The target was an OmpR/PhoB-type domain-containing protein from Streptomyces.

Target sequence: MQISLLGPFEITTDDGRTFAPNAPKLCRLLTVLALQPREAVATGTLIRELWGEDAPAGATRTLQTHIYHARRMLTDMQVTAAERQLLATQAPGYRIDVEDDEVDVCRFERLVQRAQGDLAEGDPQRAAGDLKQALSLWRGPVLSNFPTGDVLIGQAARLEELKIHALELRAETELRLGRHREFLPELRSLVNSHPLHEWFHGQLITALHRSGRRAEALQAYQNLYRILKRELGLAPSAELQRLQAQILSAAGPEQLLPLRLRIDHRPWALSTAVPATAIAG

Starting minibinder sequence: DRLERELKRVKREIAEVRKELREKSPDNINRYWLLIYYAFRSGSPQSRALFEALVKSSNEAGLLHKLYSLILQYRSIKRKIERRRRRR

In silico complex, binder last:
């Protein structure tokens, strides 16, 4: 089976059927549990996600009812071919007994972490495959088919930030492999989707220049300048201005200094600065 | 012109906040711009809630809230100026 959280919430059964519960509270419950496979999630955390500050007087009993409905739904939909006890009670809470490979978020995080390690060890070829696979798991904005509570909004924020980092790693990896010409269409798509991300524009400008397309590299800088001026009233960063100056002085492709990227960047959600209701620090 | 003066003021404040963010959190500046951009382009309540959650968890929450508010003001003022110019 698969639990898909990198987009609209979905469950894929062992026999290939895909569905989402019509009950938003069931989606929220299952999502909180699936983000920590085989680890108990406290009753208080689940109550806070489902009701926030407005928990009913019998919230613990109501949560038990939601757990019952979730178990019944998983059984009625025949999610697994073999009998599996997926939802376990483990005081003071509940856990979902699924493997990491059964949760797309867990697969995504593992692939990104593996690619980070490969880049740090000087193996961009291995990193390229893992990053392409990791990004292919995304189907849209995280958990876009139901309203999220305080716990899940923090997790969604963490995952969206990690996606941006994975896109940065992919661009870095492809350029380290010397795939400047081949990667240009994806770089153009990245700047179109993230028009204020100066580093993506810098990579496009660099790739164009290294591909012998100096005039287009200068045009790409002018496009960045117009976007930043229009949207924010700002000029490009000093690093991007330096890049333009190097290209104007007819610097050879090998004379461009690489733009910096931290490959070991940690998402905000992994720090103690994350709100207590989302992730305990 | 009043709109033009306000636009200049807002642009200066955006530049000042960008400078301060770059000094305090140089490694995150591009990601702050991305998160703000998502909040503005998505338009969904969930994307705005996502942005607010990230800002509140940040060490620079106060500056990020100020930046978000300034960009809202900038875009609003600029759209008013553009509408006025089209009417001639």
């Amino acid at each position: 089976m698969q639990i898909s959280l990198l987009g609209p919430f979905e469950i894929t059964t062992d026999d290939g059927r895909t569905f989402a519960p019509n009950a938003p509270k069931l989606c929220r419950l299952l999502t909180v549990l699936a983000l920590q496979p085989r680890e108990a999630v406290a009753t208080g955390t689940l109550i806070r996600e489902l009701w926030g500050e407005d928990a009913p007087a019998g919230a613990t009993r109501t949560l038990q009812t939601h757990i019952y409905h979730a178990r019944r739904m998983l059984t009625d939909m025949q999610v697994t071919a073999a009998e599996r006890q997926l939802l376990a009670t483990q005081a003071p809470g509940y856990r979902i007994d699924v493997e990491d490979d059964e949760v797309d978020v867990c697969r995504f995080e593992r692939l990104v972490q593996r690619a980070q390690g490969d880049l740090a060890e000087g193996d961009p070829q291995r990193a390229a495959g893992d990053l392409k696979q990791a990004l292919s798991l995304w189907r849209g904005p995280v958990l876009s088919n139901f309203p999220t509570g305080d716990v899940l909004i923090g997790q969604a924020a963490r995952l969206e930030e990690l996606k941006i980092h994975a896109l940065e790693l992919r661009a870095e990896t492809e350029l380290r492999l010397g795939r400047h010409r081949e990667f240009l269409p994806e770089l153009r798509s990245l700047v179109n989707s993230h028009p204020l991300h100066e580093w993506f524009h810098g990579q496009l400008i660099t790739a164009l220049h290294r591909s012998g397309r100096r005039a287009e590299a200068l045009q790409a800088y002018q496009n960045l300048y117009r976007i930043l001026k229009r949207e924010l009233g700002l000029a490009p960063s000093a690093e991007l201005q330096r890049l333009q100056a190097q290209i104007l002085s007819a610097a050879g492709p090998e004379q461009l200094l690489p733009l910096r990227l931290r490959i070991d960047h940690r998402p905000w959600a992994l720090s103690t600065a994350v709100p207590a209701t989302a992730i305990a620090g | 012109d009043r709109l033009e003066r306000e636009l200049k003021r807002v642009k200066r404040e955006i530049a000042e906040v960008r400078k301060e963010l770059r000094e305090k959190s140089p490694d995150n500046i591009n990601r702050y711009w991305l998160l703000i951009y998502y909040a503005f382009r998505s338009g969904s309540p969930q994307s705005r809630a996502l942005f607010e959650a990230l800002v509140k968890s940040s060490n620079e929450a106060g500056l990020l809230h100020k930046l978000y508010s300034l960009i809202l003001q900038y875009r609003s003022i600029k759209r008013k100026i553009e509408r006025r110019r089209r009417r001639r």

All structures and binding effects described here were predicted by computation, and none was measured.

## Variant 1: position 18

Substituting R to M at position 18 of the binder gave a large predicted loss against the starting design. From helix 1, R18 had formed a salt bridge with target E198, lain against L234 and hydrogen-bonded to the A235 backbone. Methionine can supply neither polar interaction, which may explain why the variant could not be placed reliably on the target.

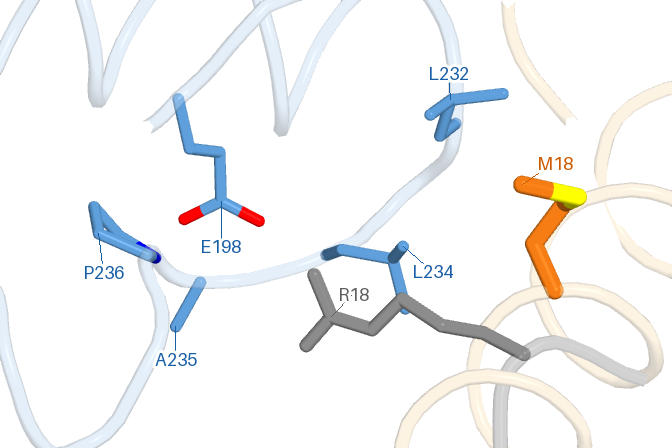
R to M at position 18, with the old side chain in gray, the new one in orange and target residues, including E198, L234 and A235, in blue. The close-ups each come from a single predicted structure, whose polar contacts are dashed; the description keeps to bonds found in a majority of the models.

## Variant 2: position 31

R to T at position 31, in helix 2, was predicted to weaken binding greatly. The arginine had made salt bridges with target E161 and E168 and hydrogen bonds with H165 and H265. No dependable binding arrangement emerged with threonine, leaving it unclear whether the lost bonds or the small, polar replacement mattered more.

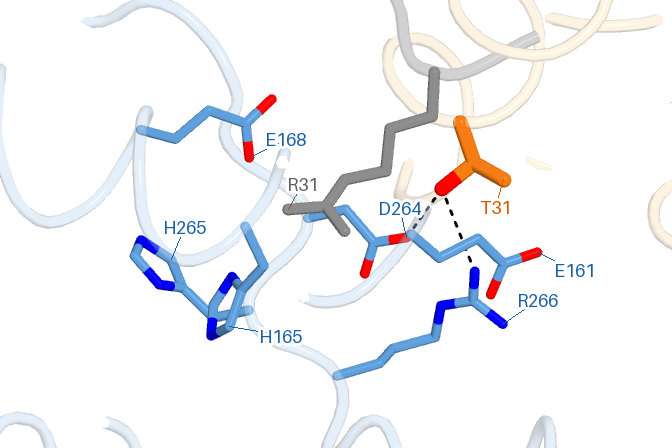
R to T at position 31, with target E161, H165, E168 and H265.

## Variant 3: position 49

Predicted affinity decreased sharply with A to E at position 49. This helix 3 alanine had rested against target I153, and the variant had no well-defined bound position. A larger, charged side chain was probably hard to accommodate against that hydrophobic residue.

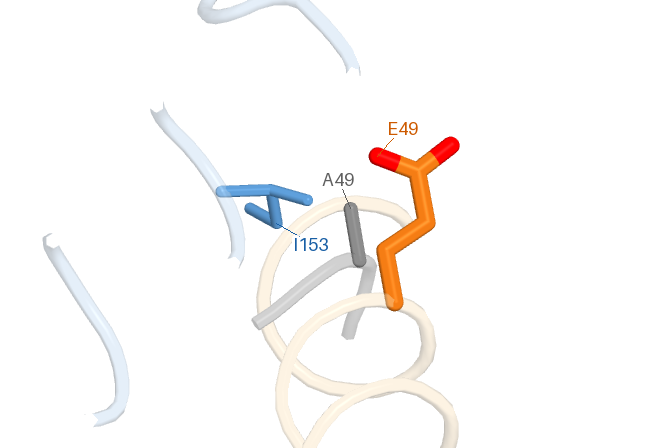
A to E at position 49, beside target I153.

## Variant 4: positions 27 and 31

D to Q at position 27 and R to V at position 31 were together predicted to be harmless, without being helpful. Binder loop residue 27 lost its salt bridge with target R262, while V31 exchanged the arginine's polar bonds for packing against target E161 and I164. Nonpolar contact may have compensated, although the two substitutions could not be separated. The starting design remained the incumbent.

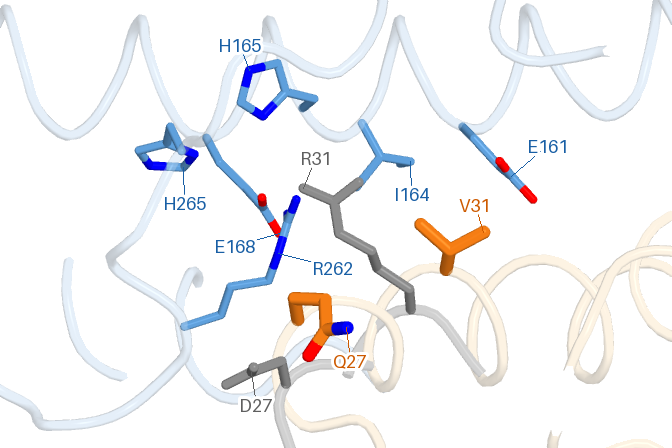
D to Q at position 27 and R to V at position 31, with target E161, I164 and R262.

## Variant 5: positions 28 and 74

Combining N to R at position 28 with Y to F at position 74 produced a predicted gain. In the binder's loop, N28 had only grazed target H265 and W268, whereas R28 formed salt bridges with target E161 and D264. In helix 4, F74 kept the ring's packing against target E231, L232 and G233 but lacked the hydrogen bonds to the K229 and R230 backbones.

The binder also shifted, and its R31 lost the salt bridge with target E161. This comparison could not credit either substitution alone, and both were carried forward in the new incumbent.

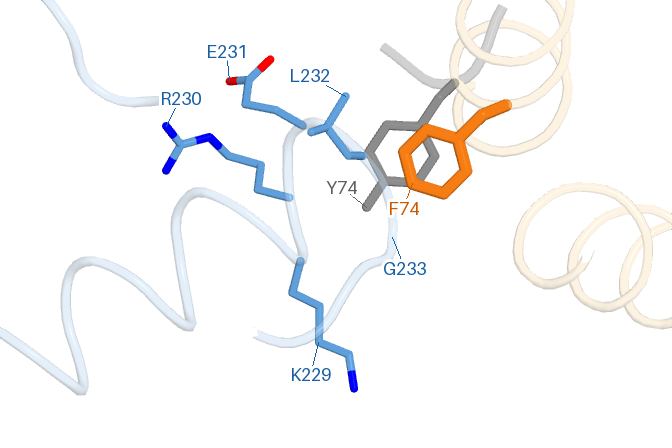
Y to F at position 74, with target residues K229 through G233.

## Variant 6: position 18

On the new incumbent, R to M at position 18 was again predicted to be very harmful. Methionine still touched target L234, but the salt bridge with E198 and the hydrogen bond to the A235 backbone disappeared, and the binder moved. Hydrophobic contact alone therefore seemed insufficient here.

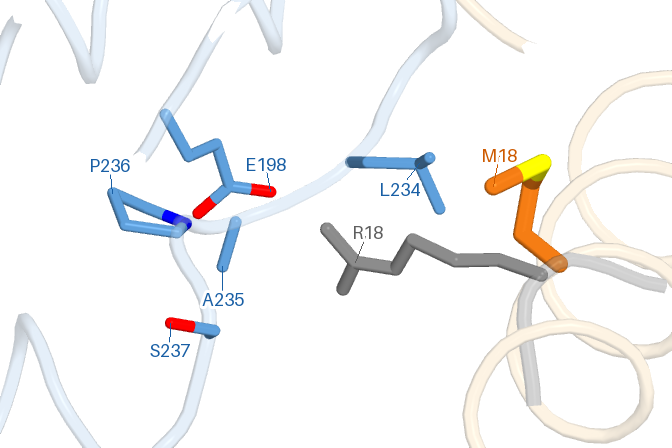
R to M at position 18, with target E198, L234 and A235.

## Variant 7: position 46

A predicted loss followed Q to M at position 46, in helix 3. The glutamine had made only marginal contact with target T148 and I153. Methionine packed against I153, while elsewhere binder F74 gained contact with target R230 and binder W33 lost contact with target L196. That last change may have contributed, but the local contacts did not explain the result.

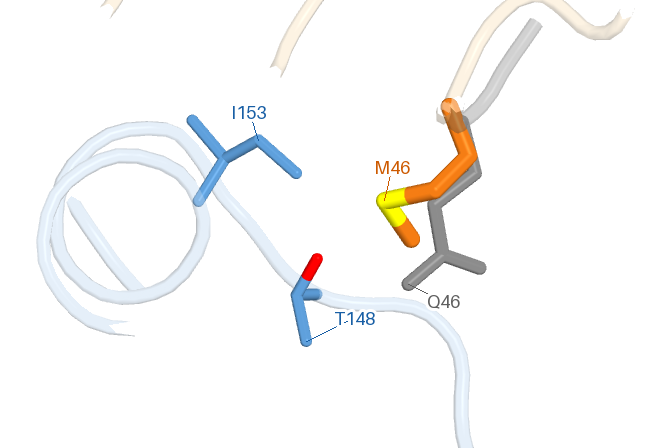
Q to M at position 46, near target T148 and I153.

## Variant 8: position 50

L to Q at position 50 was predicted to weaken binding. The helix 3 leucine had covered target A156 and A157, whereas glutamine lay against I153 and A157. Elsewhere, binder R31 switched its salt bridge from target E168 to E161. A polar amide probably suited the nonpolar patch less well than leucine.

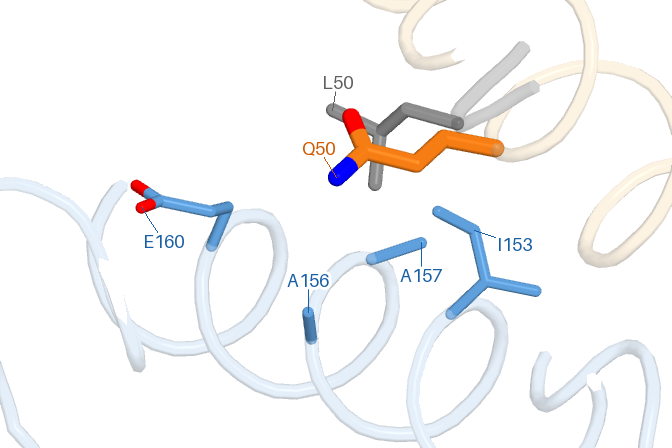
L to Q at position 50, with target I153, A156 and A157.

## Variant 9: position 74

Reverting F to Y at position 74 decreased predicted affinity. Tyrosine retained the packing against target E231, L232 and G233 and regained a hydrogen bond to the K229 backbone. This variant isolated position 74 and favored phenylalanine, which was retained. The added bond may not have repaid the cost of removing water from the hydroxyl group.

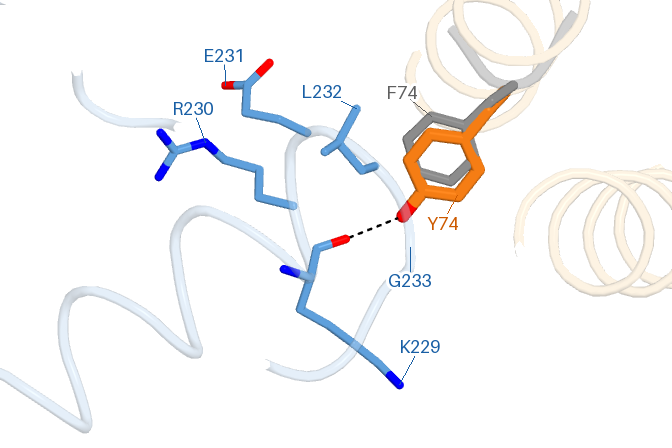
F to Y at position 74, with target K229, E231, L232 and G233.

## Variant 10: position 33

W to V at position 33 caused a large predicted loss. The tryptophan had extended from helix 2 to target L196 and L232, and with valine no reliable complex was obtained. Valine was probably too small to span the two leucines.

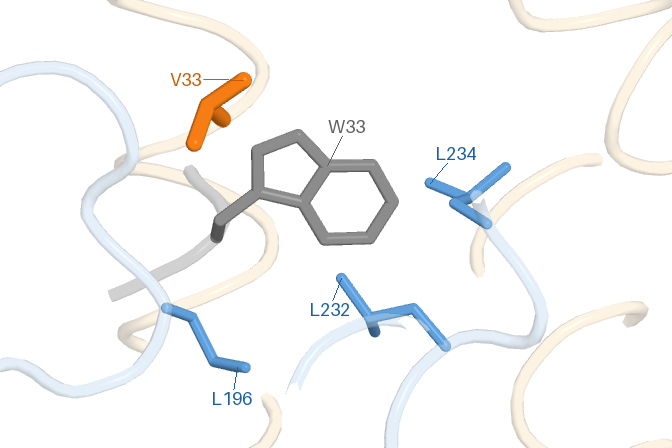
W to V at position 33, with target L196, L232 and L234.

## Variant 11: position 31

R to F at position 31 was predicted to strengthen binding. In the incumbent, the arginine had lain against target E161, I164 and H165, with a hydrogen bond to H165 and a salt bridge to E168. Phenylalanine instead packed against target E160 and E161, and a close approach of like charges between binder D27 and target D264 disappeared.

The ring may have suited the nonpolar stems of the glutamates, particularly with binder R28 already pairing with the charge of target E161. F31 was carried forward.

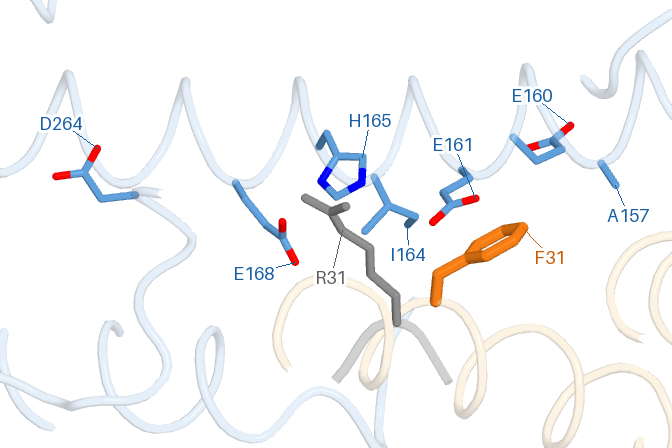
R to F at position 31, with target E160, E161, I164, H165 and E168.

## Variant 12: positions 33 and 78

Predicted affinity decreased steeply when W to N at position 33 was paired with K to R at position 78. Binder N33 touched target L196 and hydrogen-bonded to its backbone but no longer reached L232. In helix 4, R78 kept the hydrogen bond to the target R230 backbone and packed against that residue, bringing two positive charges close together.

The binder shifted, and its R18 lost the bond to target A235. Removal of the large ring was a plausible cause, consistent with variant 10, but charge repulsion could also have contributed.

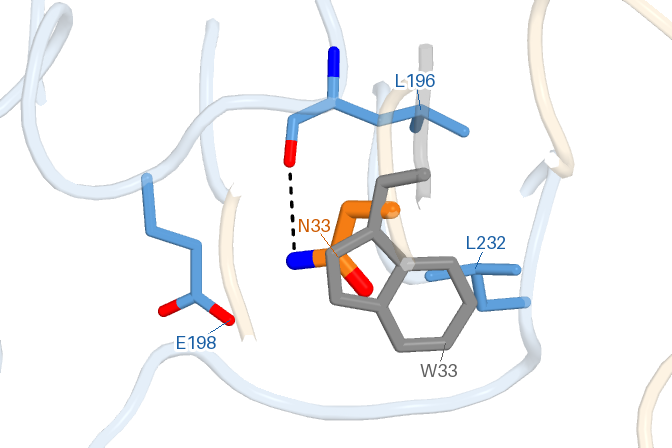
W to N at position 33, with target L196, E198 and L232.

## Variant 13: position 28

R to I at position 28 was predicted to be very harmful. The salt bridge with target E161 vanished, and isoleucine only brushed target H265 and R266. Binder Y38 also lost a hydrogen bond to the target S193 backbone, and binder A53 lost contact with target I153. The result suggested that a long, positive side chain helped anchor this loop in the incumbent.

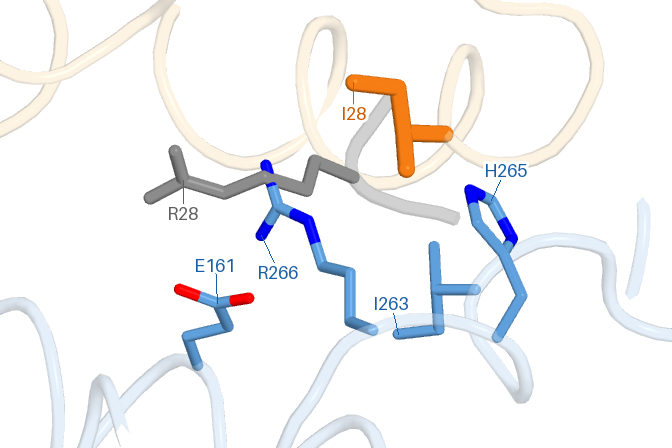
R to I at position 28, with target E161, H265 and R266.

## Variant 14: position 41

With R to H at position 41, in helix 2, predicted affinity increased. A salt bridge with target E231 gave way to a hydrogen bond and packing against the same residue. Elsewhere, binder F31 gained contact with target I164, and binder R75 lost its salt bridge with target E231. The compact ring's closer fit may have outweighed the lost charge pairs. This variant became the incumbent.

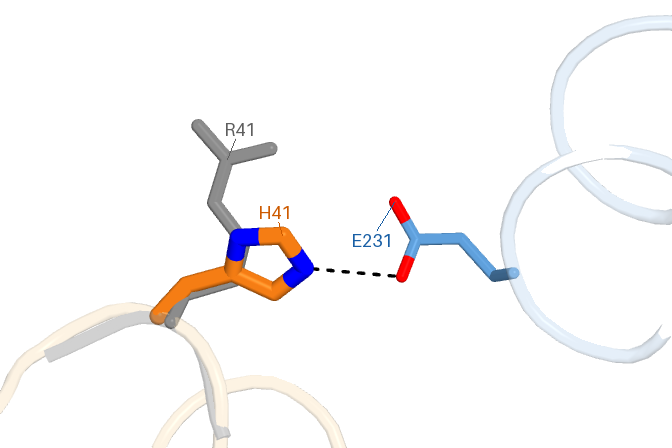
R to H at position 41, beside target E231.

## Variant 15: position 46

Q to R at position 46 left predicted affinity essentially unchanged and was not retained. The incumbent's glutamine now hydrogen-bonded to the backbone of target V142, and arginine did the same, apparently gaining nothing from its charge.

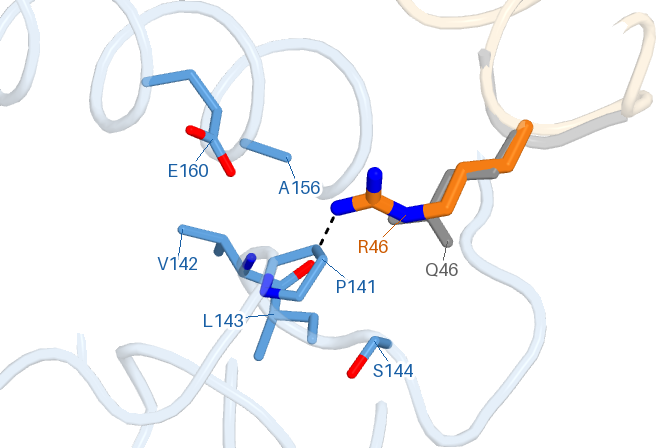
Q to R at position 46, with target V142, L143 and S144.

## Variant 16: position 16

E to A at position 16 was predicted to be neutral. Neither side chain at this helix 1 position made sustained contact with the target, which probably accounted for the lack of effect. The incumbent was kept.

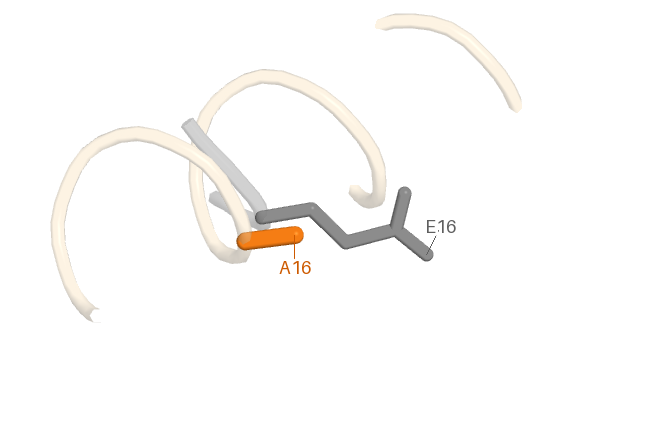
E to A at position 16, with no target residue near enough to be drawn.

## Variant 17: position 75

R to H at position 75 brought no appreciable predicted gain or loss and was not carried forward. The helix 4 arginine had scarcely reached target E231, whereas histidine packed against it and hydrogen-bonded to its backbone. The contacts did not explain why these additions made so little difference.

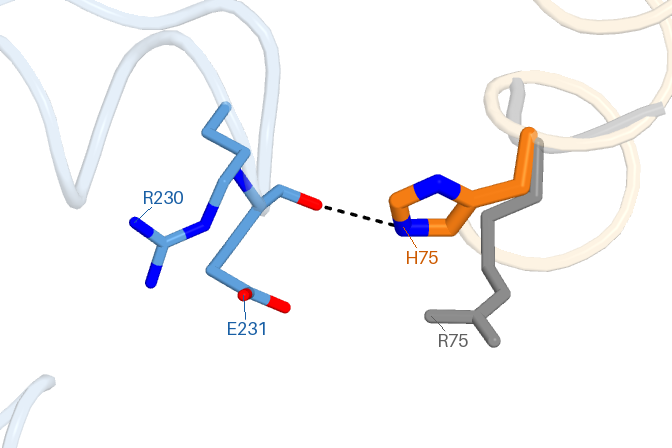
R to H at position 75, with target R230 and E231.

## Final design and target preferences

Variant 14 was the best design overall, with a large predicted gain over the start. It carried N to R at position 28, R to F at position 31, R to H at position 41 and Y to F at position 74, and its interface was modelled with confidence.

Final minibinder sequence: DRLERELKRVKREIAEVRKELREKSPDRINFYWLLIYYAFHSGSPQSRALFEALVKSSNEAGLLHKLYSLILQFRSIKRKIERRRRRR

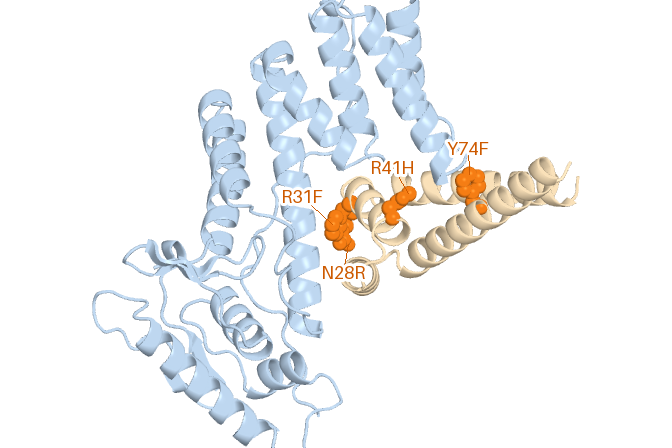
The final complex, with the target in pale blue, the binder in pale orange and side chains that differ from the start as orange spheres.

The predictions favored a binder that combined nonpolar packing with well-placed arginines: R18 for target E198 and the A235 backbone, and R28 for target E161. Aromatic side chains suited the other main sites, with binder W33 across target L196 and L232, binder F31 against target A157, E160, E161 and I164, and binder F74 along target E231 to G233. The target's I153, A156 and A157 patch favored nonpolar partners, with alanine at binder position 49 and leucine at 50. Beside target E231, histidine was preferred to arginine at binder position 41.

The predictions argued against replacing either anchoring arginine with a hydrophobic residue, shrinking binder W33, or placing charged or polar groups at binder positions 49 and 50. They also disfavored threonine at 31, methionine at 46 and tyrosine at 74, while tolerating alanine at 16, arginine at 46 and histidine at 75. At positions 31 and 74, a nonpolar ring was favored over a side chain that made more polar bonds.